# Reshaping a minibinder for an HPr kinase/phosphorylase domain

The target is an HPr kinase/phosphorylase C-terminal domain-containing protein from a Gammaproteobacteria bacterium.

Target sequence: MTRNSLSESHHGILMNLSGYGVFITGKPGIGKSSLAIELLHHDYQLIADDVIDFELDNHSNVVGHCPDMLSGLLHSRELGLLSVPDLFGIEAWAKQFKLDHVIYLQKNSLQSSSIMPEPDVYTVCGKPFSVLKLDINNPASLHHRIMTWLAKQSSNNDTATDFCKRQQHQMALQ

Starting minibinder: QELTEEEREYRRAYVLGKYGAAKVIRYNPGALDEFLDYLRRKGYSEDLIRVFLRAVEEYLEEVARQ

All structures and binding outcomes here are computed, and none is measured.

## 1. Arg8Asp

Arg8, in the binder's first helix, hydrogen bonds to the backbone of target Ser5. With aspartate in its place, predicted affinity is lower than for the starting design, which remains the running best. The model cannot place this variant reliably. A plausible reason is that aspartate is short and cannot donate a hydrogen bond to a backbone carbonyl as arginine can.

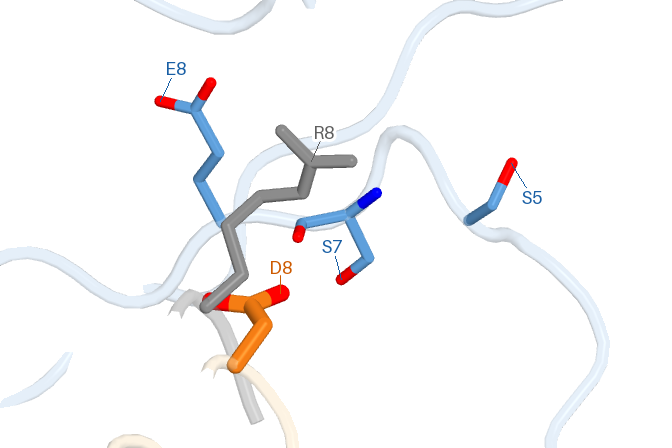
Arg8Asp near target Ser5, Ser7 and Glu8, with the old side chain in gray, the new one in orange and target residues in blue. Dashes in these pictures mark polar contacts in a single prediction; the text follows the consensus of the predictions, so the two can differ.

## 2. Gly20Leu

Gly20, in the first helix, only grazes target Val51 and Leu70. Substituting leucine greatly reduces predicted binding, and no dependable binding arrangement emerges. Although leucine suits such hydrophobic neighbors chemically, the helix probably lies too close to them to admit a side chain.

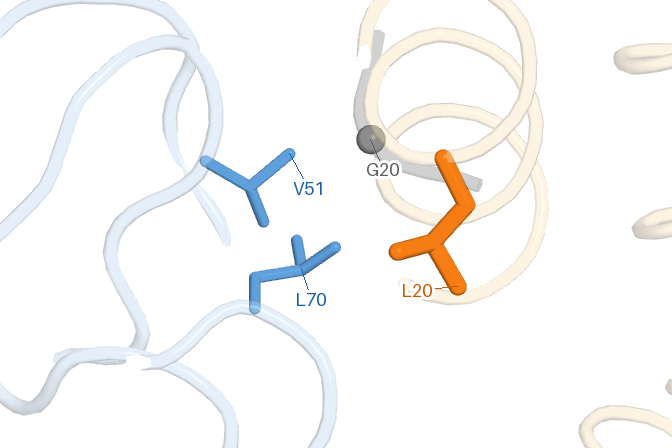
Gly20Leu, overlaid on the earlier design's pose, with target Val51 and Leu70.

## 3. Tyr19Arg

The preceding binder residue, Tyr19, rests against target His11 and Asp50. The arginine variant is less likely to bind, by the model, and its position on the target is uncertain. Arginine could in principle pair with Asp50, but the result suggests that the broad aromatic ring is worth more here than a complementary charge.

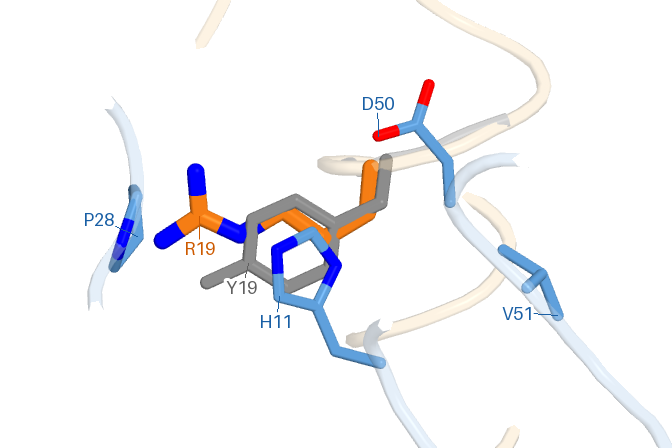
Tyr19Arg among target His11, Pro28, Asp50 and Val51.

## 4. Val24Ala

Val24, further along the first helix, makes a hydrophobic contact with target Leu81. The modelled interface deteriorates when it is trimmed to alanine, and the binder's placement becomes unreliable. Alanine presumably falls short of Leu81, leaving a gap that the branched valine fills.

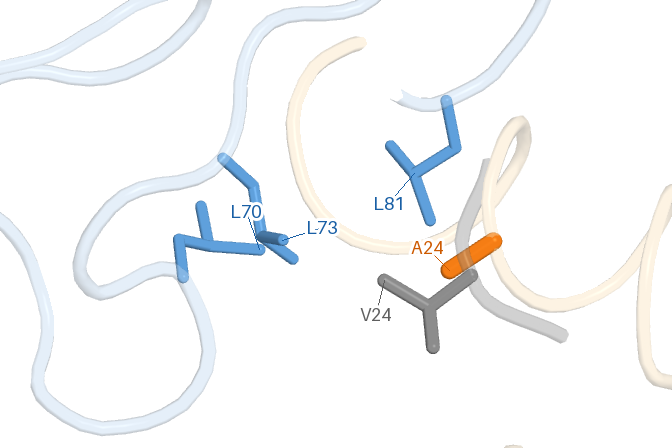
Val24Ala with target Leu70, Leu73 and Leu81.

## 5. Arg11Asn

Arg11, in the first helix, hydrogen bonds to the backbone of target Ser9, a strand residue. With asparagine, predicted affinity is much higher, and this variant becomes the running best.

Asn11 makes only light contact with Ser9 in this model, so the contacts do not explain the gain. A compact, neutral amide may simply be easier to accommodate beside the strand than a long, charged side chain.

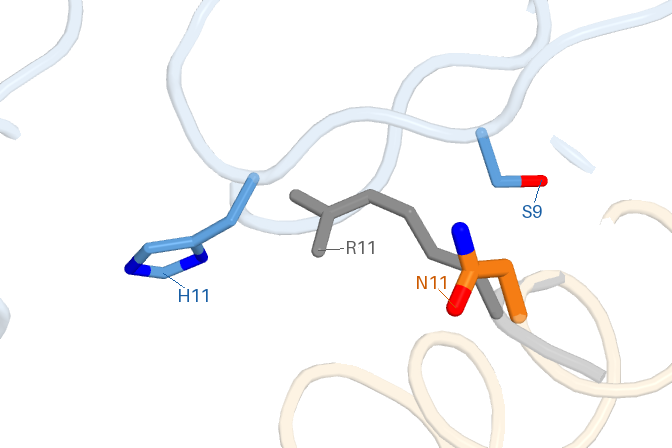
Arg11Asn beside target Ser9 and His11.

## 6. Lys42Glu

Lys42, in the binder's second helix, lies against target Met1. Reversing its charge improves the modelled interface, and Glu42 joins Asn11 in the running best. The glutamate only brushes Met1, so closer packing there is an unlikely cause. A negative charge may better suit the target's amino-terminal segment, which includes Arg3, although no salt bridge from Glu42 appears.

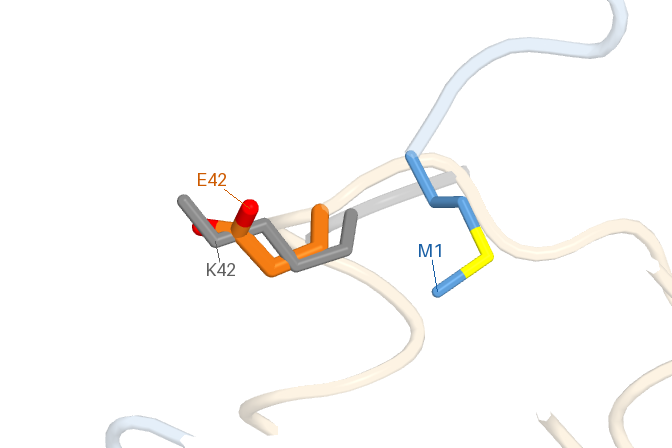
Lys42Glu next to target Met1.

## 7. Val15Glu

Val15, in the first helix, sits against target Ser9 and Val51. Predicted binding is sharply reduced with glutamate, and the running best keeps valine. Glu15 still meets Ser9 but loses Val51. The substitution likely costs twice over, removing a hydrophobic contact and bringing a negative charge near target Asp50.

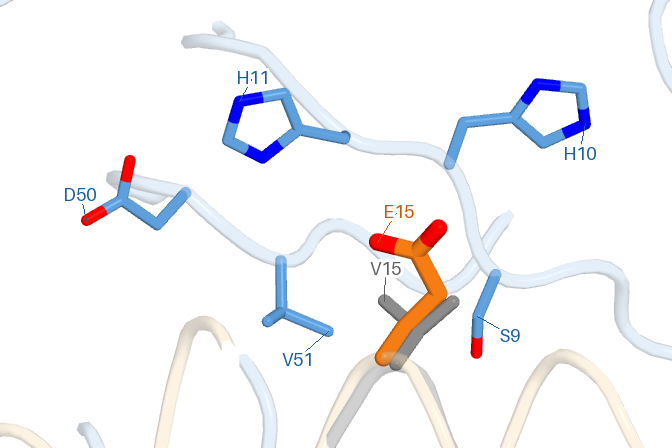
Val15Glu among target Ser9, His10, His11, Asp50 and Val51.

## 8. Gln1Ser

Gln1, at the binder's amino terminus, has no consistent contact with the target. Serine leaves predicted binding essentially unchanged and is not carried forward. It does not engage the target either, as expected when one polar residue replaces another at a free chain end.

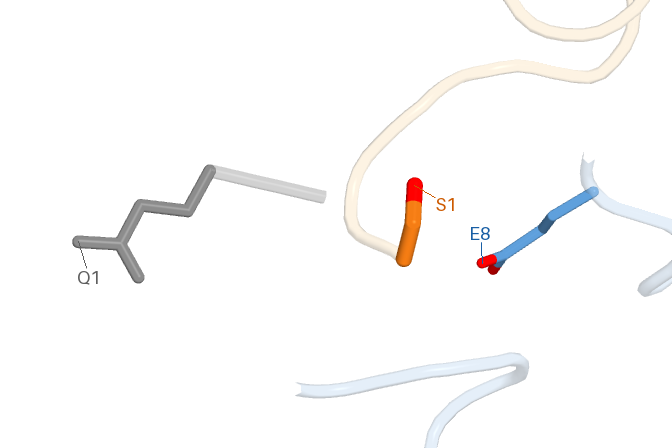
Gln1Ser, with the old binder overlaid on the new pose, and target Glu8.

## 9. Tyr38Lys

Tyr38, in the second helix, hydrogen bonds to target Asp68 and leans on both Asp68 and Met69. The lysine variant is far less likely to bind, by the model, so tyrosine stays.

Lys38 does form a salt bridge with Asp68 and still touches Met69, which binder Leu39 now contacts too. These gains apparently cannot replace a rigid ring that covers the target loop while supplying a hydrogen bond. Salt bridges near a protein's surface often contribute little, because water competes for both charges.

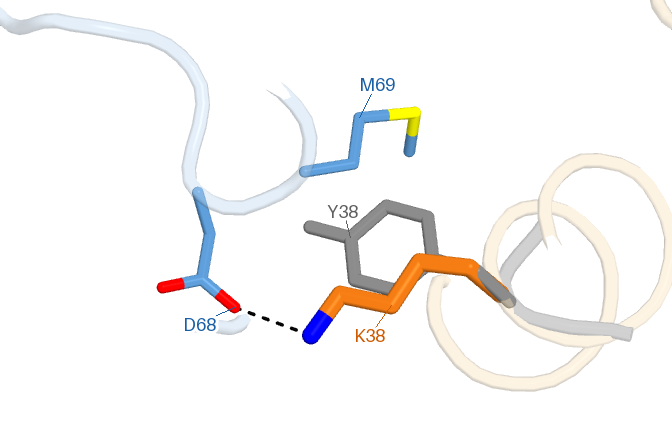
Tyr38Lys with target Asp68 and Met69.

## 10. Arg54Asp

Arg54 lies in the binder's third helix, away from the target. Predicted affinity is about the same with aspartate, and the running best stands. Asp54 also stays clear of the interface, which probably explains why even a charge reversal is tolerated.

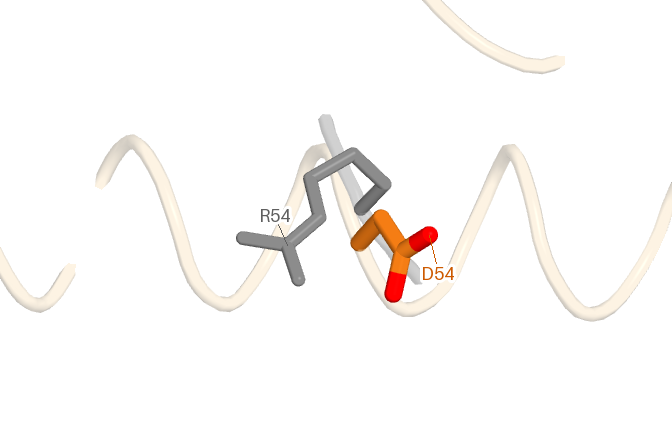
Arg54Asp, with no target residue close enough to draw.

## 11. Glu2Asn

Glu2, in the binder's opening loop, has no lasting hold on the target. The asparagine variant is about as likely to bind, by the model, and is not retained. Asn2 finds no partner of its own. Elsewhere, binder Arg12 gains a hydrogen bond to the backbone of target Asn4, evidently without a net benefit.

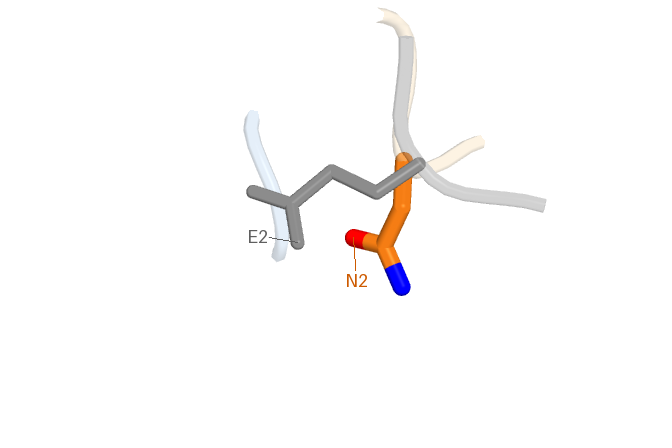
Glu2Asn, with no target residue within drawing range.

## 12. Glu34Arg

Glu34, in the second helix, skims target Met69. The modelled interface neither improves nor deteriorates appreciably with arginine, so glutamate stays. Arg34 touches Met69 just as lightly, suggesting that this position lies at the rim, where its charge can remain in water.

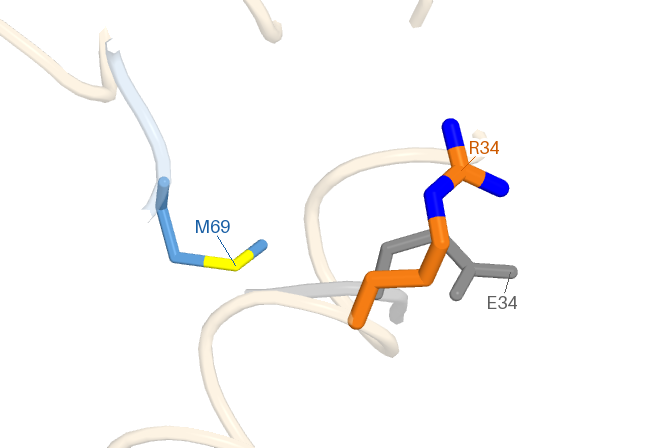
Glu34Arg near target Met69.

## 13. Glu34Lys

Lysine now replaces the same glutamate at the edge of target Met69. Predicted binding is practically unchanged, as is the running best. The contact remains faint. With glutamate, arginine and lysine performing alike, the sign of the charge seems unimportant here.

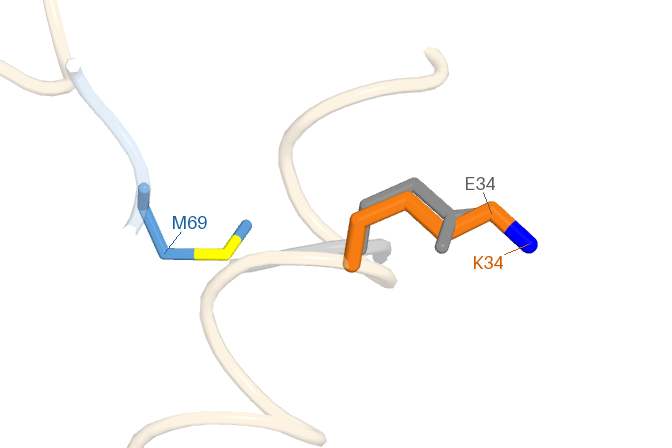
Glu34Lys near target Met69.

## 14. Gly20Ser

This variant puts serine at binder Gly20, which lightly contacts target Val51 and Leu70. Predicted affinity is much lower, and glycine is kept. As with leucine, the model finds no convincing placement. That both a small polar residue and a large hydrophobic one are so costly supports the inference that there is no room for a side chain.

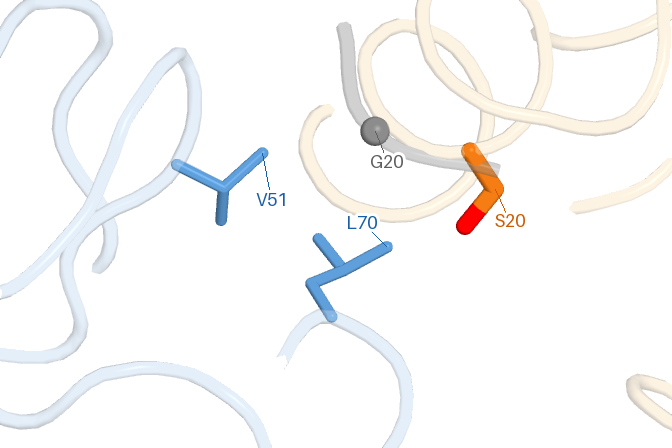
Gly20Ser, overlaid on the earlier design's pose, with target Val51 and Leu70.

## 15. Tyr27Trp

In the running best, Tyr27 of the first helix hydrogen bonds to target His75 and nestles against His75, Gly80 and Leu81. With tryptophan, the modelled interface deteriorates markedly, and the substitution is dropped. Trp27 retains Gly80 but loses His75 and Leu81. It lacks tyrosine's hydroxyl, and its larger ring probably cannot settle into the same space.

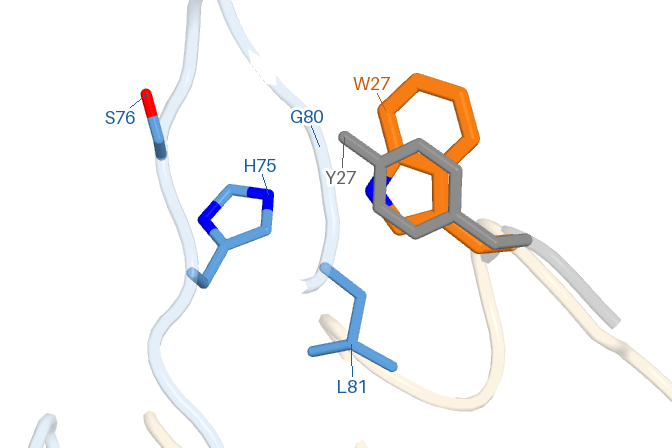
Tyr27Trp among target His75, Ser76, Gly80 and Leu81.

## 16. Tyr19Thr

Threonine replaces binder Tyr19, whose ring lies against target His11 and Asp50. Predicted binding is heavily reduced, so tyrosine remains. The variant cannot be positioned with any certainty. Threonine keeps a hydroxyl and arginine offers length, yet neither stands in for tyrosine, which points to the ring as the feature that matters.

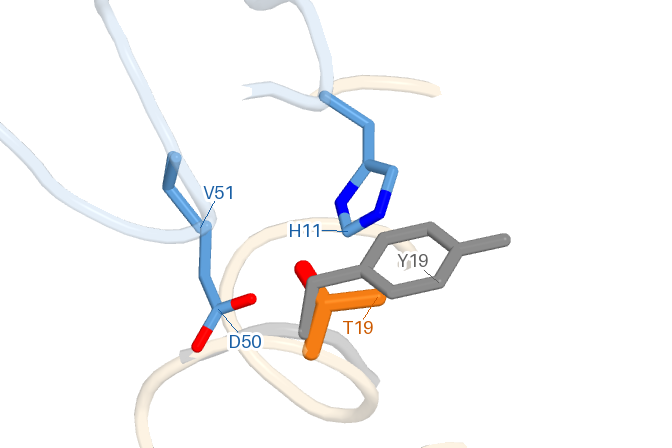
Tyr19Thr with target His11, Asp50 and Val51.

## 17. Lys18Tyr

Lys18 belongs to the first helix but makes no persistent contact with the target. The tyrosine variant is more likely to bind, by the model, and becomes the running best. Tyr18 does not engage the target either, so direct contacts offer no explanation. An indirect effect on the helix that carries Val15 and Tyr19 is possible.

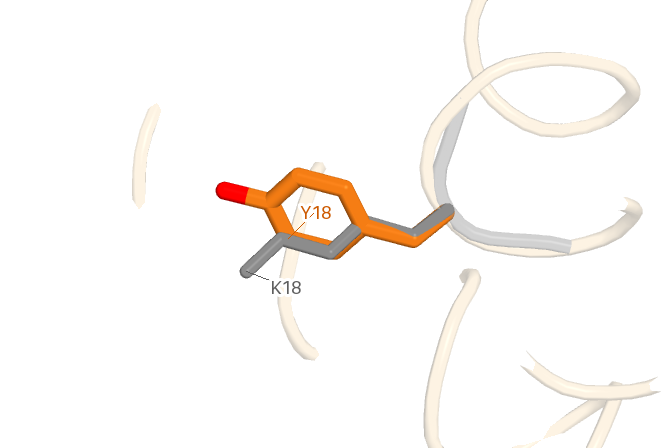
Lys18Tyr, with no target residue near enough to show.

## What the predictions favor

The best design overall carries Arg11Asn/Lys18Tyr/Lys42Glu. Its predicted affinity is much higher than that of the starting design, and its interface is modelled with confidence.

Final minibinder: QELTEEEREYNRAYVLGYYGAAKVIRYNPGALDEFLDYLRREGYSEDLIRVFLRAVEEYLEEVARQ

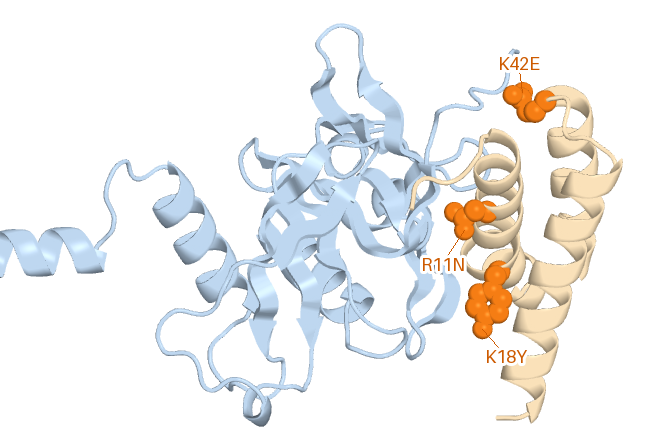
The whole final complex, with the target in pale blue, the binder in pale orange and the side chains that differ from the start as orange spheres.

At the center of the interface, the predictions favor a close fit from the binder's first helix. Hydrophobic Val15 and Val24 meet target Val51 and Leu81, while Gly20 appears to let the helix approach Val51 and Leu70. Tyrosines are preferred at position 19 against target His11 and Asp50, at 27 against His75, Gly80 and Leu81, and at 38 against Asp68 and Met69. Binder Lys23 forms a salt bridge with Asp50 and Phe35 covers Met69 and Leu70, though neither is tested by substitution.

Along the target's amino-terminal segment, the model favors polar partners. In the final complex, binder Asn11 hydrogen bonds to the backbone of Ser9, Glu5 to Ser5 and Arg12 to Ser7. Target Arg3 forms a salt bridge with binder Glu9 and backbone hydrogen bonds with Glu42 and Gly43, despite the like charge of Arg12 nearby. Arginine is preferred to aspartate at position 8 and, for less clear reasons, tyrosine to lysine at 18. Positions 1, 2, 34 and 54 tolerate the polar substitutions tried.

The predictions argue against adding a side chain at position 20, placing an acid at 15, shrinking Val24, enlarging Tyr27, or giving up the ring at 19 or 38, even for a charge that complements the target.